The starting design is a 92-residue minibinder that lays two helices against a bacterial 3-hydroxybutyryl-CoA dehydratase, mostly across its β-strands and the adjoining loops. All the structures and binding outcomes here come from computation, and none has been measured.

Target sequence: MTNITNITFSELKVGDCSHLSHQVTESDIRLFAASSGDNNPVHLDAEYASHTRFGHTIAHGMYSGVLISRVLGTQFPGPGTIYLSQSLNFCAPVLPNDTLTILLEVVALSDHKPVATLSCQITNQDEVVVCKGESVVLVPTEKQTVAMPPLPAFTEVDH

Starting binder: GRFTEEDEAEYRAKLRELYREYIRVFDQDPAGSRRRDRDFLEFRRFYRRELERFRRNARKGDPEEEFERFKRAVRERLERIAREFRARRARR

From the binder's first helix, R16 and Y19 lean on the target's Q125, and I23 rests on its S21. The second helix runs from R34, paired with target D16, through D37, F40 and L41, which cover target C17, S18, H19, T101 and L103, to R48, paired with target E127.

## Variant 1: R16M

Binder R16 lies against target Q125 and forms a salt bridge with D126. Changing it to methionine is predicted to weaken binding. M16 keeps the Q125 contact, but a neutral side chain cannot pair with the aspartate. That loss probably outweighs a new salt bridge between binder R44 and target E127.

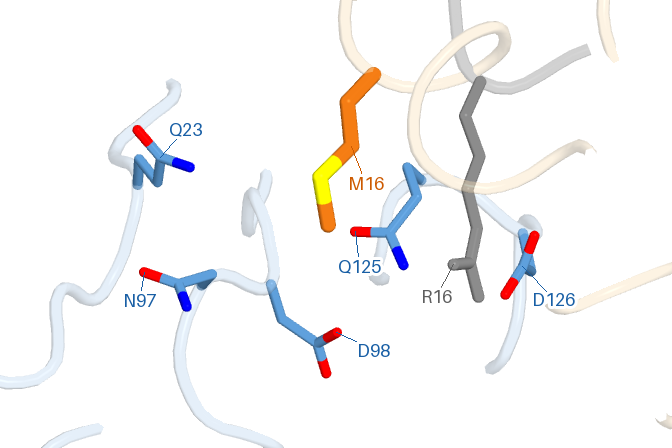
R16M near target N97, D98, Q125 and D126, with the old side chain in gray, the new one in orange and target residues in blue. In every panel, a dashed line is a polar contact in that particular model; the text follows the consensus of the predictions, so the two can differ.

## Variant 2: Y19Q

The binder's Y19 rests on target T99 and Q125 and hydrogen-bonds to T101. With glutamine here, computed binding goes down sharply. The variant cannot be placed reliably on the target. Glutamine can still make hydrogen bonds, so the likelier loss is the flat, rigid ring.

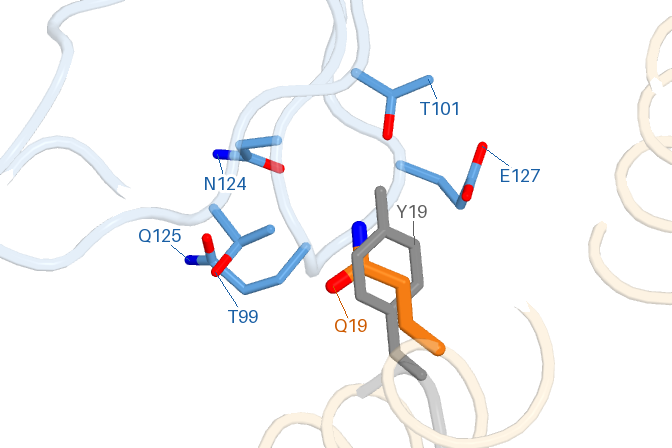
Y19Q beside target T99, T101 and Q125.

## Variant 3: Y22R, I23A and F26H

In the binder's first helix, Y22 grazes target E127, I23 sits on S21 and F26 brushes H19. Replacing them with arginine, alanine and histidine is predicted to impair binding severely. No dependable pose emerges. The helix loses much hydrophobic surface at once, and the substitutions cannot be judged separately.

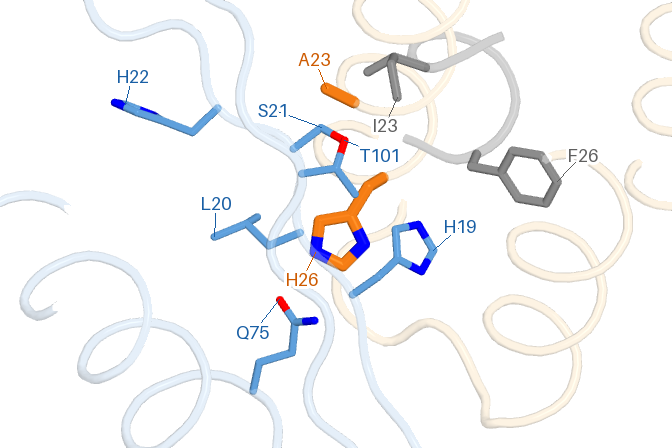
F26H and I23A near target H19 and S21, with the variant laid onto the earlier design's pose.

## Variant 4: R12Q

Binder R12, only just in reach of target D126, becomes glutamine. Computed binding is essentially unchanged. Q12 lies against D126 and hydrogen-bonds to it, but this apparently adds little, and the substitution is not kept.

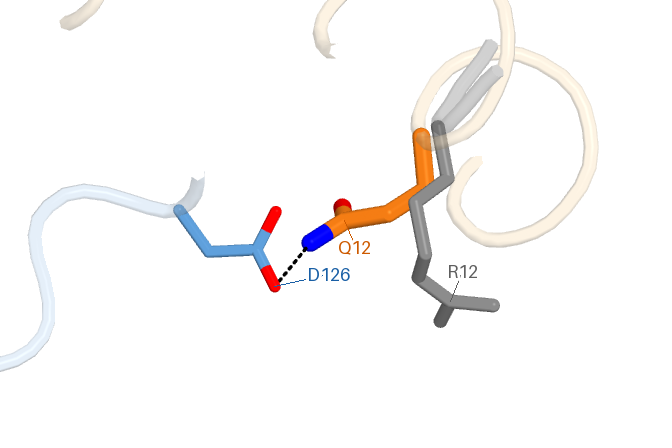
R12Q beside target D126.

## Variant 5: F26V

Here binder F26, with its glancing contact to target H19, is changed on its own to valine. This is predicted to diminish binding greatly. The binder's placement becomes uncertain, which so faint a contact does not explain. Since histidine here also accompanied a large drop, the phenylalanine may support the binder's own fold.

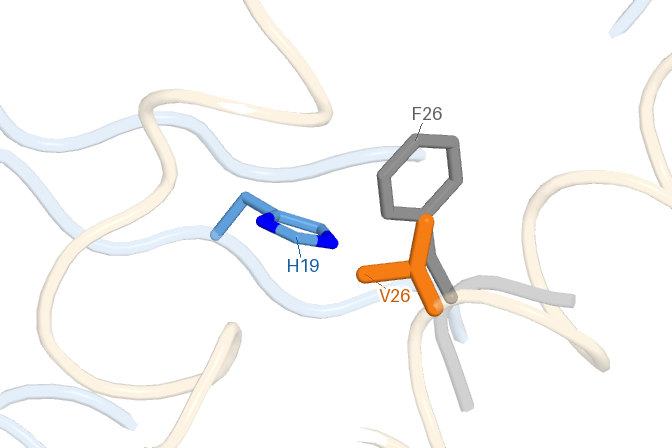
F26V near target H19, with the variant laid onto the earlier design's pose.

## Variant 6: Y19H, S33W and R44K

Binder Y19 touches target T99, T101 and Q125, S33 has no consistent partner, and R44 hydrogen-bonds to target Q121. Together, histidine, tryptophan and lysine at these positions are predicted to strengthen binding, and this becomes the best design so far.

The binder's new H19 keeps a ring against target T99 and Q125, though without the hydrogen bond to T101. W33 spreads over target I7, D16 and F76, while K44 hydrogen-bonds to T123 and forms a salt bridge with E127. Both the added hydrophobic cover and the charge pair could help, but no single substitution can claim the gain.

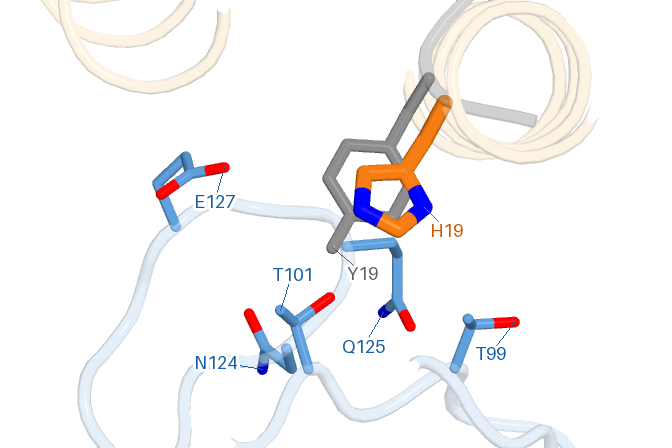
Y19H beside target T99, T101 and Q125.

## Variant 7: R36Q, K44V and R55N

The binder gives up K44, which engages target T123 and E127, for valine, while R36 and R55, which skim target H19 and D126, become glutamine and asparagine. Computed binding falls steeply. The pose shifts, and none of the new residues holds a lasting contact. Losing the lysine's interactions is a plausible cause, though the binder also sheds positive charge at the other two positions.

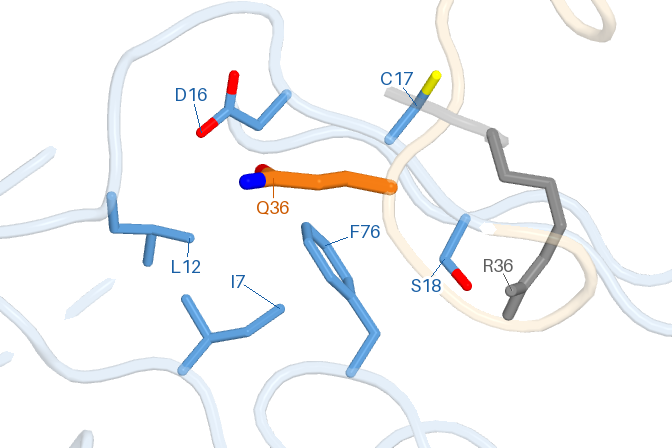
R36Q near target D16, C17 and S18, with the old binder laid onto the new pose.

## Variant 8: R36S, F40R and K44S

Binder R36 lightly touches target H19, F40 covers H19 and T101, and K44 bonds to T123 and E127. Substituting serine, arginine and serine is predicted to weaken binding drastically. The modelled complex has no settled arrangement. An aromatic contact and a salt bridge are removed together, and either could matter.

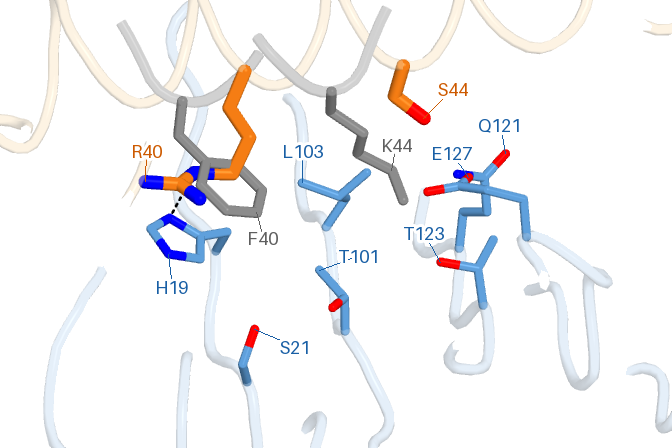
K44S and F40R near target H19, T101, T123 and E127.

## Variant 9: W33M

Methionine replaces binder W33, which lies across target I7, D16 and F76. Predicted binding stays about level, and tryptophan is retained. M33 makes only a passing contact with target Q75. The tryptophan's particular contacts therefore seem dispensable, at least when another hydrophobic residue takes its place.

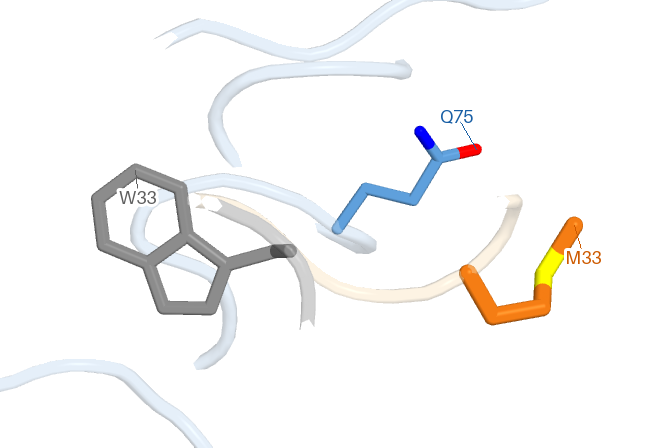
W33M near target Q75, with the old binder laid onto the new pose.

## Variant 10: D37E

Binder D37 sits on target C17 and S18 and hydrogen-bonds to both the backbone and the side chain of target H19. Lengthening it to glutamate is predicted to boost binding, and the variant takes over as the best design so far.

E37 preserves these interactions and also lies against target H19. Farther along the helix, binder K44 and R48 settle onto target E127 and L51 onto D126, although Y22 loses a hydrogen bond to E127. The extra methylene may let the carboxylate hold the strand while the helix seats more comfortably.

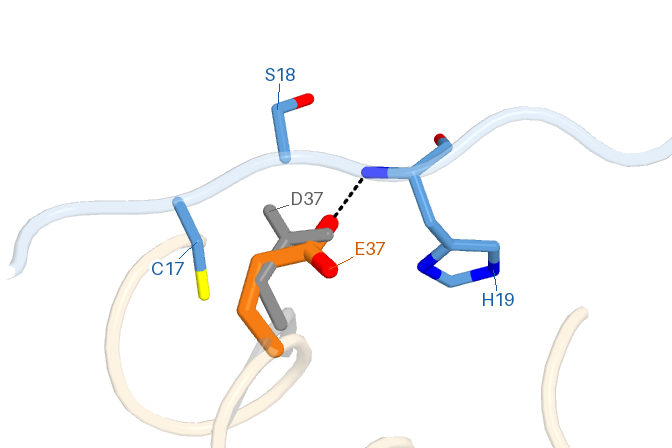
D37E against target C17, S18 and H19.

## Variant 11: W33Q

Binder W33, over target I7, D16 and F76, now becomes glutamine. Computed binding goes down by a wide margin. Q33 finds no stable partner, and contacts lapse along the helix, from binder L41 to target L103, K44 to E127 and L51 to D126. Methionine was tolerated before D37E, so hydrophobic character may count for more here than the indole itself.

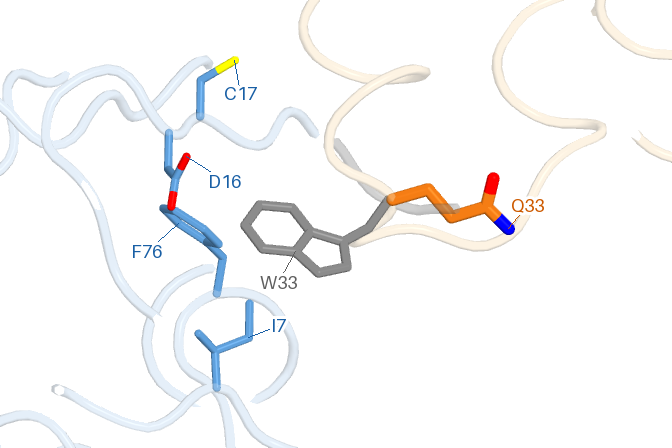
W33Q near target I7, D16 and F76.

## Variant 12: R16H, E37V and R55K

In the best design so far, binder R16 pairs with target D98 and touches Q125, E37 grips the C17–H19 strand, and R55 binds the backbone and carboxylate of D126. Histidine, valine and lysine in their places are predicted to impair binding heavily.

H16 keeps only the Q125 contact, V37 covers the strand but cannot hydrogen-bond to it, and K55 hardly reaches D126. Binder R48 also lies less closely on target E127. Each substitution removes polar interactions, so the cost may well be shared.

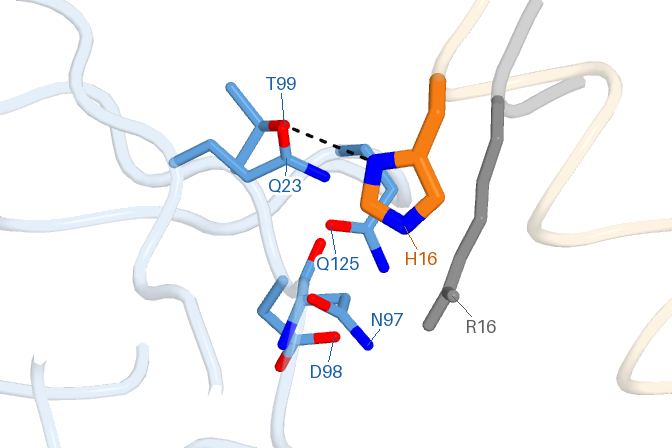
R16H near target D98, T99 and Q125.

## Variant 13: K44H

This substitution tests binder K44 alone, with its hydrogen bond to target T123 and salt bridge to E127. Histidine is predicted to diminish binding substantially. H44 still touches and hydrogen-bonds to E127, but the salt bridge and the T123 bond are gone, and a new pairing of binder R12 with target D126 does not compensate. Shorter and mostly neutral, histidine probably lacks the reach and charge needed here, as do the valine and serine tried earlier.

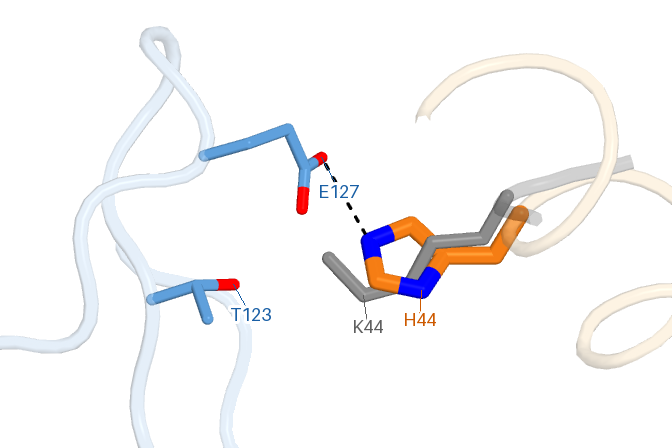
K44H beside target T123 and E127.

## Variant 14: H19Y, E37L and R48F

The binder's H19, on target T99 and Q125, reverts to tyrosine. E37, hydrogen-bonded to the target's own H19, becomes leucine, and R48, paired with target E127, becomes phenylalanine. Computed binding drops markedly, and no trustworthy pose is found. The starting design accommodated tyrosine, so suspicion falls more on the two charged residues traded for hydrophobic ones.

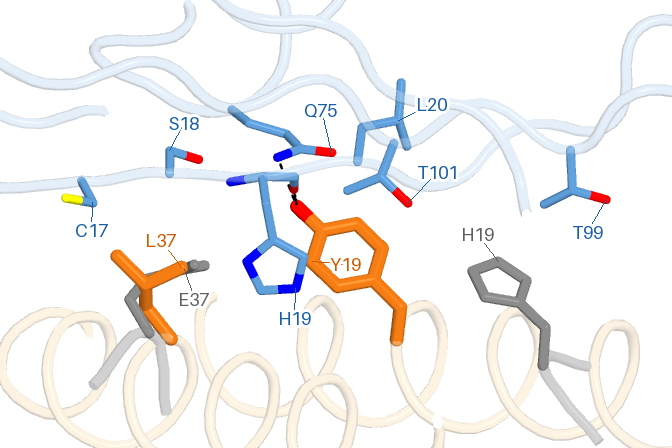
E37L and H19Y near target C17, S18, H19, T99 and T101.

## Variant 15: I23V

Binder I23, resting on target S21, is shortened to valine. The change is predicted to improve binding, making this the best design so far. V23 still touches S21, while binder R16 gains a contact with target T99 and K44 one with T101. A slightly smaller branched side chain may let the helices sit closer. Alanine, tried only with other substitutions, leaves open whether further trimming would be tolerated.

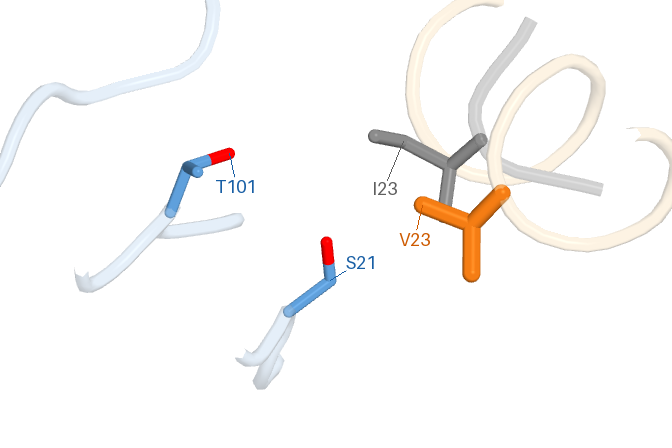
I23V near target S21 and T101.

## Variant 16: R12N

Binder R12, which by now leans on target L95, is exchanged for asparagine. There is no appreciable change in computed binding, so arginine stays. N12 hydrogen-bonds to target Q125, and binder Y11 picks up D126. Meanwhile, hydrogen bonds are lost from binder R16 to target P96, H19 to T99 and K44 to T123. The gains and losses seem to cancel.

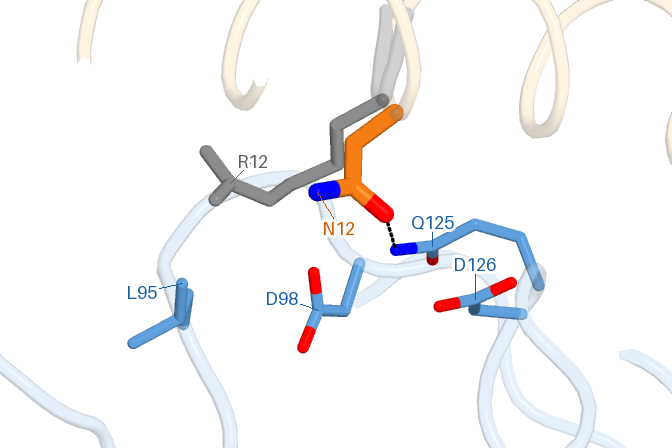
R12N near target L95, Q125 and D126.

## Variant 17: E8A

Alanine replaces binder E8, which has no regular contact with the target. Computed binding holds roughly steady, and the substitution is not carried forward. A8 is also clear of the target. Binder K44 loses its close contacts with target T101 and E127 and its bond to T123, but keeps the salt bridge, which may be its more important interaction.

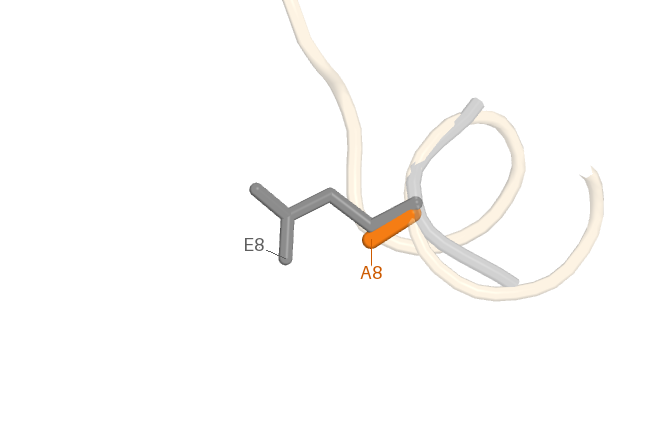
E8A, with no target residue close enough to be drawn.

## Variant 18: D27E

Binder D27, likewise without a steady partner on the target, is extended to glutamate. This is predicted to weaken binding. E27 makes no persistent contact either, yet binder L15 comes away from target Q125 and D126, and R16 lies less closely on D98. The effect seems indirect, and the contacts do not show how it arises.

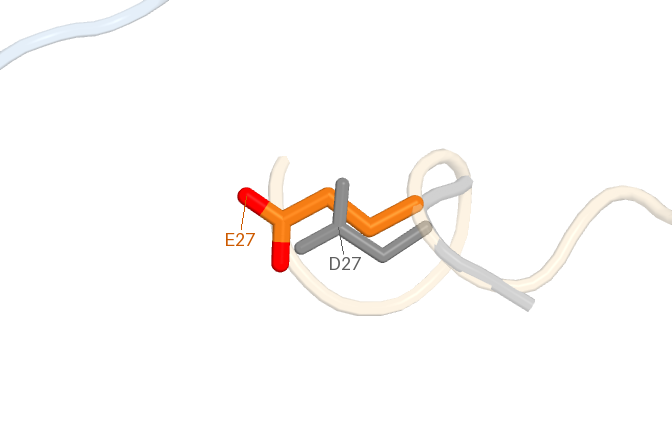
D27E, with no target residue near enough to be shown.

## The final design

The best design overall is variant 15, which carries Y19H, I23V, S33W, D37E and R44K. It is predicted to bind far more strongly than the starting design, with a confidently modelled interface.

Final binder: GRFTEEDEAEYRAKLRELHREYVRVFDQDPAGWRRRERDFLEFKRFYRRELERFRRNARKGDPEEEFERFKRAVRERLERIAREFRARRARR

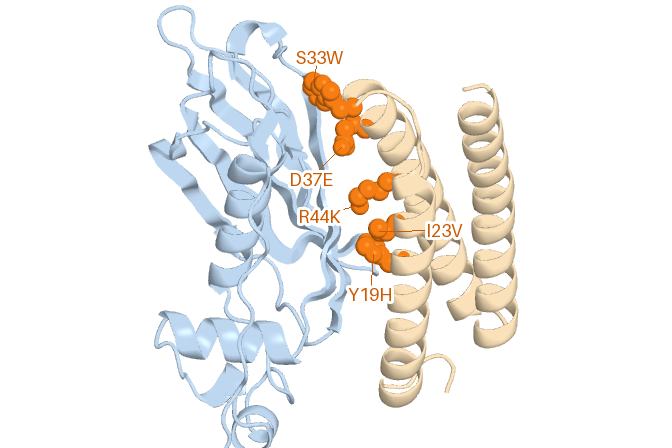
The whole final complex, with the target in pale blue, the binder in pale orange and the side chains that differ from the start as orange spheres.

## What this target wants

The predictions favor long, positively charged side chains facing the target's acidic residues. Binder R16 pairs with target D98, K44 and R48 with E127, and R55 with D126, while R34 meets D16 at the other end of the site. The evidence is clearest at binder positions 16 and 44, where single substitutions that remove the charge lower computed binding.

Along the target's C17–H19 strand, the predictions favor a carboxylate at binder position 37 that can hydrogen-bond to backbone and side chain, with glutamate ahead of aspartate. Beside it, binder F40 and L41 supply hydrophobic cover for target H19, T101, C17 and L103, though neither was tested alone. Binder position 33 suits a large hydrophobic residue, with tryptophan reaching target I7 and F76. On the first helix, position 19 prefers a ring against target T99 and Q125, position 23 a compact valine against S21, and position 26 its phenylalanine.

The changes to avoid, on these predictions, are glutamine at binder position 19 or 33, a short or neutral residue at 44, and probably a hydrophobic one at 37. Positions 8 and 12 tolerate the substitutions tried, but positions 26 and 27 show that a residue with little or no target contact is not necessarily free to change.